The target is a YfiR family protein from Bacteroidota; the sequence shown may be only one domain of it. The binder is a 74-residue minibinder with three helices. Every structure and every outcome described here is computed; none has been measured in an experiment.

Target sequence: MTLKNKYIILLLYLLFANALQAQVSEYNHKAAFIERFTRFIEWPNSIERDTFKLAVIGKTPLKATLSELFIDLKIKGHNVELIYTNNLNDLTKVNLIFISKSEKKRINEILAFTDKYPILTIGDSKGFCDKGVHINMYVDDNYIRYEINQDAIEKSDLKVSSQLLSSAKIIKSND

Starting design: MTEAEKILRMNLKDRKEFREGVVALAIIDEQIDELEEENPGDEEVKEFREGVEELKELFRNFAKEKGYEFPIDD

Structure prediction before any mutation:
Amino acid sequence: MTLKNKYIILLLYLLFANALQAQVSEYNHKAAFIERFTRFIEWPNSIERDTFKLAVIGKTPLKATLSELFIDLKIKGHNVELIYTNNLNDLTKVNLIFISKSEKKRINEILAFTDKYPILTIGDSKGFCDKGVHINMYVDDNYIRYEINQDAIEKSDLKVSSQLLSSAKIIKSND
Amino acid sequence: MTEAEKILRMNLKDRKEFREGVVALAIIDEQIDELEEENPGDEEVKEFREGVEELKELFRNFAKEKGYEFPIDD
């Protein structure tokens, strides 16, 4: 392999820098929060299949952290199947979709599809709950916080624990 | 072995460190996306993007050698 780019050594230095490692830690915590949210959600049918299906649509560092987290960790007593795709046709039978900020321009198309099914939608981009995403994570004072669009969840076949709602910033859709 | 390869091997000693490196690379990749959006056509930003793509290839080859997964978008 010939590494000819003048920035390659600088990029390696940045990759291992302490500031970037703090951001790596934030993504580890976001992955853990995604699992935690599932503890407070009930899907209308029992998960009868062998796996809980968790899809990621779009580009995000969370793919790597979710891959590591779910090697051993289960959701609702099931092994987790991770589905990395940009194709809506791959999402017809999933339980949970994480929607990357890279999909911001497609958010209405994605939600028009997911609203047909009992799929929990989670994001980490400003404004996603305003558009109808169920749960949106953000960082405030170095802590992970979350918003919940209560109207969108109530329209779904999903049941949400009052404990999850009580700790959230509640967002109302005005679309 | 290049200086870049030496640095990578000194820092990615096991599966956990490799995975954390992949997360870090994905974060840099997103930062470059933002820089490109803010600076369309900038030649230094283009050079930086090319460096990120070379770094992805370095990681991909290392993952293949070690039998690790490399879950970054192509």

In the starting model, the binder lies against the target's long, greasy N-terminal helix and a second target helix running from about Pro61 to Asp72. Binder helix 2 is the central element: Val23, Ala24, Leu25, Ile27 and Ile28 pack on target residues such as Leu15, Leu20, Val24 and Pro61, while Arg19 pairs with target Glu68 and Asp29 with target Lys59. Helix 1 and the loop after it touch target Ile9, Leu12 and Phe16. Helix 3 runs along the start of the N-terminal helix, from Met1 to Leu15. Each variant below is built on the best design so far and compared with it.

## Variant 1: V23A

V23A is predicted to be binding-neutral. Val23, in the middle of binder helix 2, packs on target Val24 and Thr65; Ala23 keeps only Val24. Nearby, Arg19 gives up its hydrogen bond to target Asn28 but packs on Ser67, while Lys16 and Val22 reach target Glu68 and Ala64. These small gains may offset the loss of side-chain bulk. The starting design remains the best design so far.

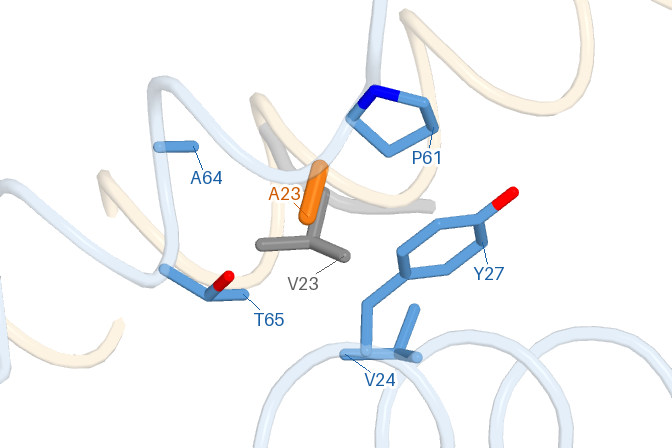
V23A on binder helix 2, with the old side chain in gray, the new one in orange and target residues Val24, Tyr27, Pro61, Ala64 and Thr65 in blue. The close-ups each come from a single predicted structure, whose polar contacts are dashed; the text goes by what most predictions agree on, which may be fewer bonds.

## Variant 2: I27F

It seems that I27F, when placed in the best design so far, is unfavorable to binding, as modelled. Ile27 sits in a greasy part of the interface, touching target Leu20, Gln23, Val24, Tyr27 and Pro61. Phe27 keeps only Leu20 and Gln23. Although binder Arg15 gains a salt bridge with target Glu68, the prediction still worsens. The likely reason is that the bulkier aromatic ring fits this site less well than the compact isoleucine. The substitution is not carried forward.

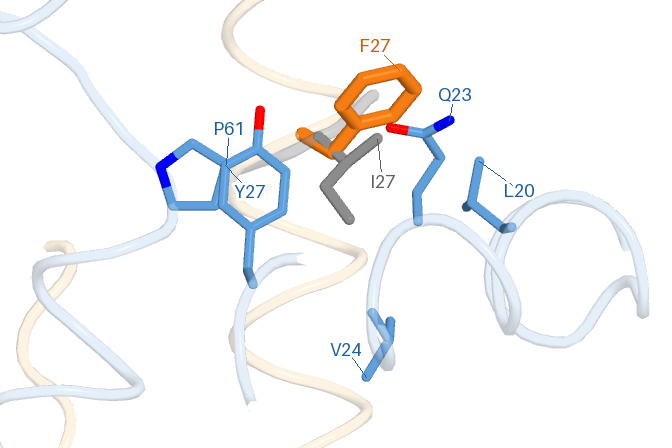
I27F on binder helix 2, beside target residues Leu20, Gln23, Val24, Tyr27 and Pro61.

## Variant 3: E44K

Summary for E44K: a neutral change, by prediction. Glu44, on helix 3, hydrogen-bonds to target Tyr7, whereas Lys44 makes only slight contact with it. Elsewhere, Glu30 exchanges its packing on target Pro61 for a salt bridge with Lys101, Val22 gains contact with Ala64, and Leu55 loses Leu11. The new salt bridge may help compensate for the lost hydrogen bond. The starting design stays in place.

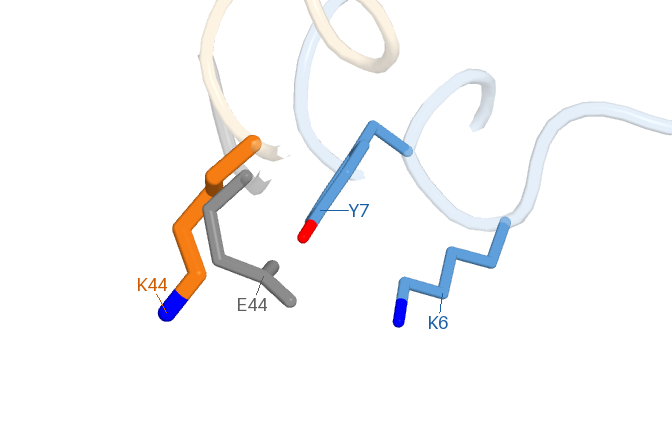
E44K on binder helix 3, near target residues Lys6 and Tyr7.

## Variant 4: F59M

F59M vs. the best design so far, in predicted binding: a tie. Phe59, on helix 3, packs on target Leu15, and Met59 does the same. Both side chains are large and hydrophobic, so either probably satisfies this greasy contact; the aromatic ring appears to offer no special benefit. The starting design is kept.

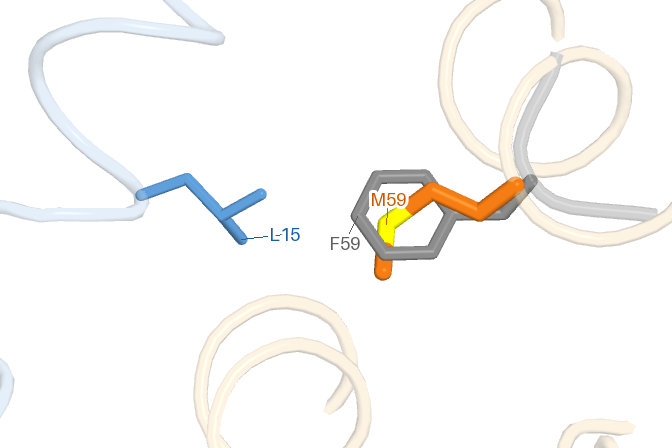
F59M on binder helix 3, facing target Leu15.

## Variant 5: R19Y

R19Y is a predicted gain for binding. Arg19, on helix 2, has a salt bridge with target Glu68 and a hydrogen bond to Asn28. Tyr19 gives up both and packs on target Ser67, Glu68 and Ile71. Meanwhile, binder Arg15 forms salt bridges with target Glu68 and Asp72 and packs on Ile71. Removing Arg19 probably leaves Glu68 free to pair with Arg15, so the charge match is handed over rather than lost. Binder Arg49 also no longer sits close to the like-charged target Lys59. R19Y is carried forward as the new best design so far.

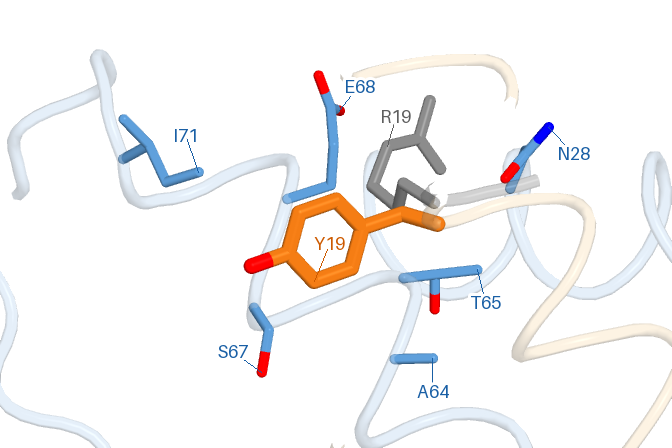
R19Y on binder helix 2, with target residues Asn28, Ala64, Thr65, Ser67, Glu68 and Ile71.

## Variant 6: E54Q

It seems that E54Q, when placed in the best design so far, is favorable to binding, again by prediction. The Glu54 side chain, on helix 3, hydrogen-bonds to the backbone of target Lys4 and Asn5. Gln54, which is similar in size but uncharged, packs on target Tyr7 instead. The whole binder also shifts: Ala4 now meets Tyr7, Ile7 trades Ile9 for Leu11, and Asn11 reaches Leu15, while Leu12 leaves Phe16 and Ala24 leaves Leu15. The benefit may come from this resettling, since the local exchange alone does not explain it. E54Q joins R19Y in the new best design so far.

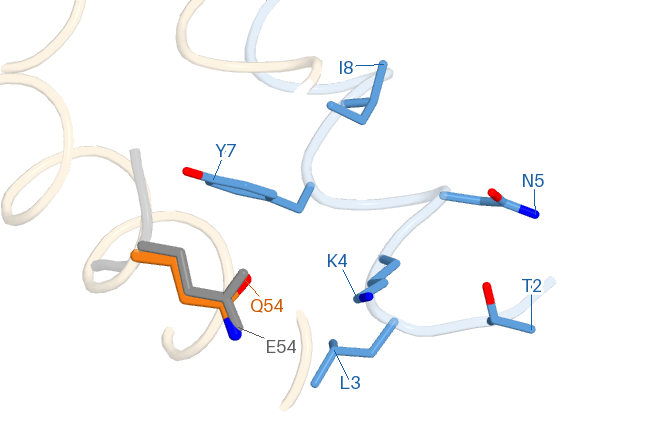
E54Q on binder helix 3, near target residues Thr2, Leu3, Lys4, Asn5, Tyr7 and Ile8.

## Variant 7: A24K

Summary for A24K: a neutral change, as computed. Ala24, on helix 2, packs on target Leu14 and Leu20. Lys24 keeps both, adds Gln21 and Val24, and hydrogen-bonds to Gln21. In exchange, Lys16 loses target Glu68, Glu20 loses its hydrogen bond to Asn28, and Ile27 loses Val24. The longer side chain's new contacts are plausibly balanced by these losses. The best design so far keeps Ala24.

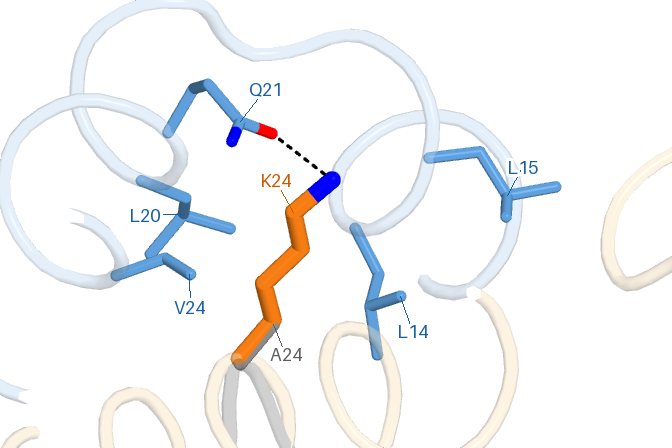
A24K on binder helix 2, with target residues Leu14, Leu15, Leu20, Gln21 and Val24.

## Variant 8: R15D

R15D vs. the best design so far, in predicted binding: a large advantage to the best design so far. Arg15, on helix 2, forms salt bridges with target Glu68 and Asp72 and packs on Ile71. Asp15 has only a slight contact with Ile71. The pose also shifts, and Ala4, Ile7 and Asn11 lose target Tyr7, Leu11 and Leu15. A negative side chain facing two negative target residues probably repels them where arginine attracted them. Arg15 is retained.

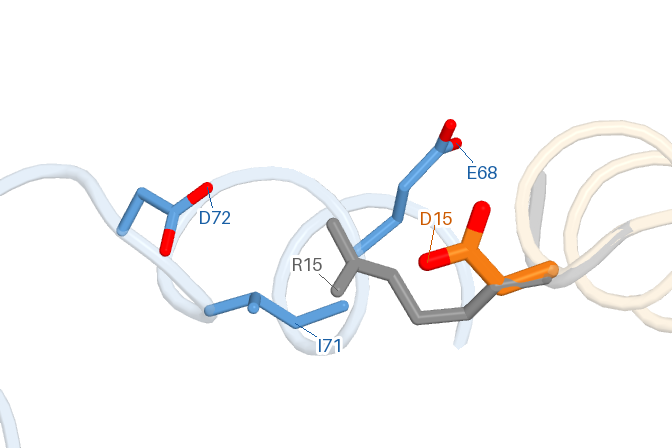
R15D on binder helix 2, opposite target residues Glu68, Ile71 and Asp72.

## Variant 9: L12M

L12M is predicted to be binding-neutral. Leu12, in the loop after helix 1, packs on target Leu15, while Met12 only grazes it. Lys16 also loses its contact with target Glu68. Methionine is hydrophobic and of similar bulk, so the swap is probably mild for this site. The best design so far keeps Leu12.

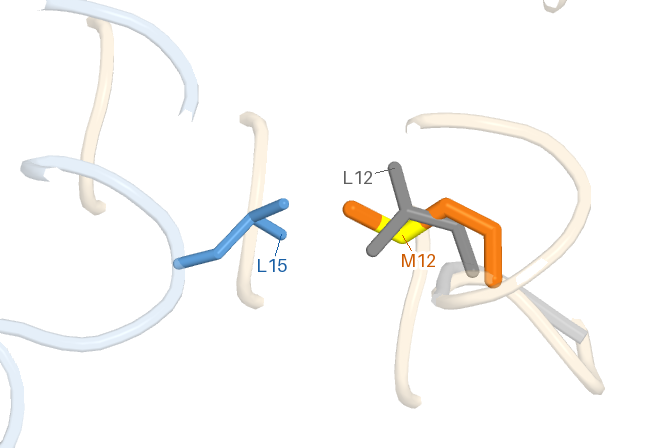
L12M in the loop after binder helix 1, near target Leu15.

## Variant 10: G51A

It seems that G51A, when placed in the best design so far, is inconsequential for binding, according to the model. Gly51, on helix 3, has only slight contact with target Tyr7 and Leu10. Ala51 packs on Lys6 and Tyr7, and neighbors gain too: Glu50 and Gln54 meet Leu3, and Leu58 meets Tyr7. Only the contact between Lys16 and target Glu68 disappears. The contacts do not explain why these additions bring no predicted benefit. Gly51 stays.

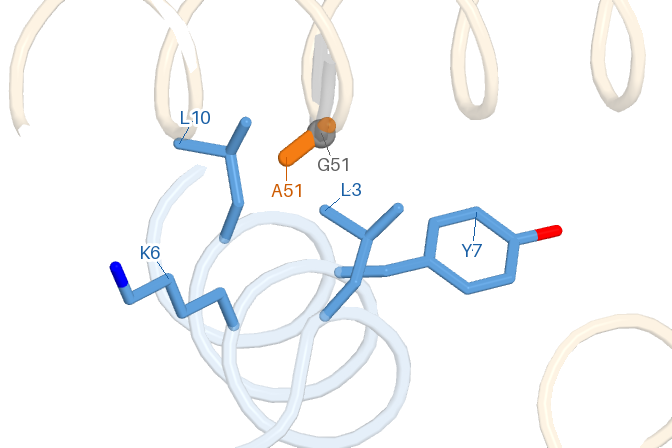
G51A on binder helix 3, with target residues Leu3, Lys6, Tyr7 and Leu10.

## Variant 11: E69D

Summary for E69D: a neutral change, by prediction. Glu69, in the loop near the binder's C-terminus, hydrogen-bonds to target Ser67. Asp69 carries the same charge on a shorter side chain and makes only passing contact with Ser67. Lys16 loses target Glu68 as well. The hydrogen bond probably contributes little here. The best design so far keeps Glu69.

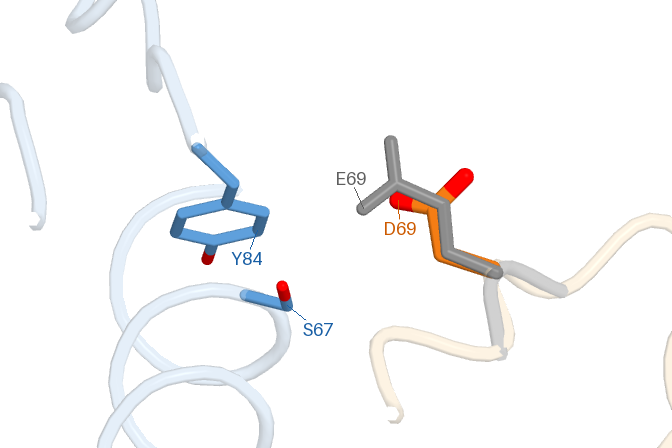
E69D in the C-terminal loop of the binder, near target residues Ser67 and Tyr84.

## Variant 12: L12F

L12F vs. the best design so far, in predicted binding: advantage to the best design so far. Leu12 packs on target Leu15, but Phe12 has no lasting contact with the target. The pose shifts, moving Glu3 and Ile7 onto target Phe16 and Ala4 onto Leu12, at the cost of helix 1's contacts with Tyr7, Leu11 and Leu15. The rigid, bulky ring is probably hard to accommodate here, unlike the flexible methionine of L12M. Leu12 stays.

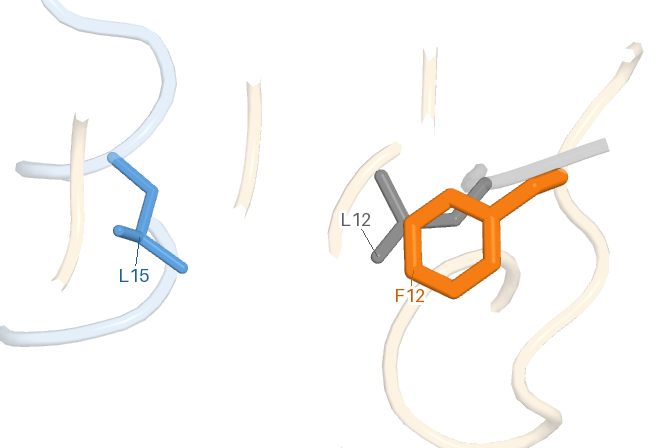
L12F in the loop after binder helix 1, near target Leu15.

## Variant 13: R15H

R15H is a large predicted loss for binding. Arg15's salt bridges with target Glu68 and Asp72 vanish, and His15 makes only slight contact with Glu68 and Ile71. As with R15D, the pose shifts and helix 1 loses target Tyr7, Leu11 and Leu15. Histidine is shorter than arginine and mostly uncharged at neutral pH, so it probably cannot replace the charge pairing. Arg15 is retained.

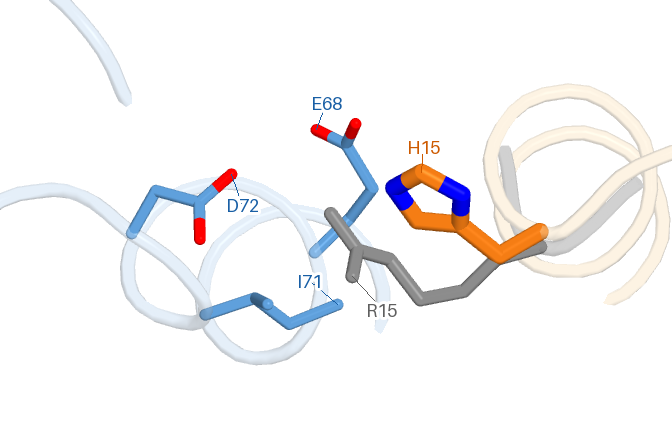
R15H on binder helix 2, opposite target residues Glu68, Ile71 and Asp72.

## Variant 14: D73E

It seems that D73E, when placed in the best design so far, is inconsequential for binding, as modelled. Asp73, near the binder's C-terminus, forms a salt bridge with target Lys63. Glu73 has the same charge but no lasting contact with the target, and Lys16 again loses Glu68. This terminal salt bridge probably adds little. The best design so far keeps Asp73.

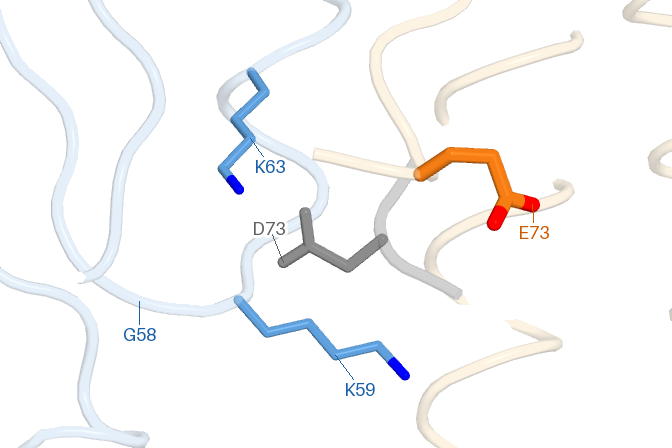
D73E near the binder's C-terminus, with target residues Gly58, Lys59 and Lys63.

## Variant 15: Y19N

Summary for Y19N: a neutral change, as computed. Tyr19 packs on target Ala64, Ser67 and Glu68. Asn19 still packs on Glu68, and its side chain hydrogen-bonds to the backbone of Ala64. Arg15 keeps its salt bridge with Glu68 but loses the one with Asp72; Lys16 loses Glu68, and Glu20 loses its hydrogen bond to Asn28. The new polar contact may make up for the lost packing. Tyr19 stays.

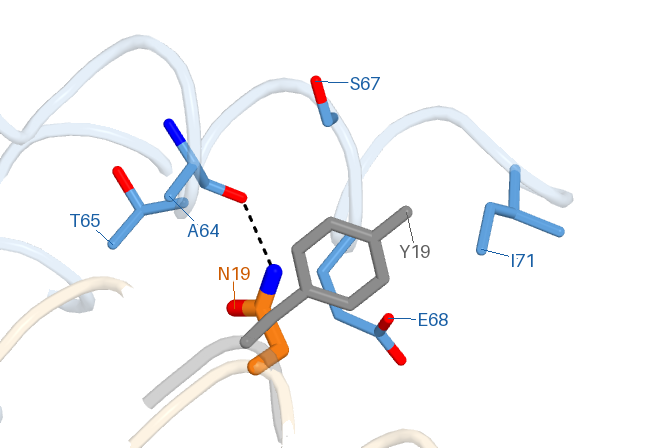
Y19N on binder helix 2, with target residues Ala64, Thr65, Ser67, Glu68 and Ile71.

## Final design

The overall best design carries two substitutions, R19Y and E54Q, and its predicted binding is far better than that of the starting design.

Final design: MTEAEKILRMNLKDRKEFYEGVVALAIIDEQIDELEEENPGDEEVKEFREGVEQLKELFRNFAKEKGYEFPIDD

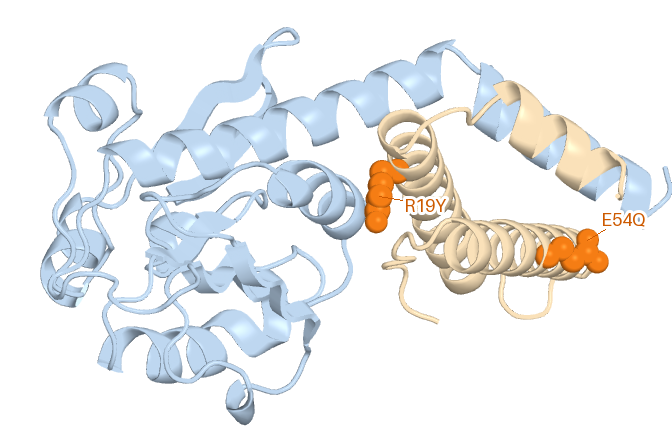
The whole final complex, with the target in pale blue, the binder in pale orange and the side chains that differ from the start as orange spheres.

## What this target wants from a binder

The predictions favor a binder whose central helix combines a greasy face with one well-placed positive charge. Arg15 is the clearest requirement: it faces target Glu68 and Asp72, and both a negative and a mostly neutral replacement are predicted to cost a great deal. Position 19, beside it, does better without arginine. Tyrosine and asparagine rank about equally there, so the aromatic ring itself does not seem essential.

At position 27, which meets Leu20, Val24, Tyr27 and Pro61 of the target, the predictions favor compact isoleucine over phenylalanine. Position 12, near target Leu15, accepts leucine or methionine but not phenylalanine. Position 59 accepts either phenylalanine or methionine. At position 54, near target Tyr7, uncharged glutamine is favored over glutamate, though the accompanying shift in pose leaves the cause uncertain.

Positions 23, 24, 44, 51, 69 and 73 tolerate the substitutions tried, even when a hydrogen bond or salt bridge is lost. Added contacts are therefore no guarantee of a better prediction. What to avoid is negative charge facing Glu68 and Asp72, loss of the arginine that pairs with them, and bulky rings at positions 12 and 27.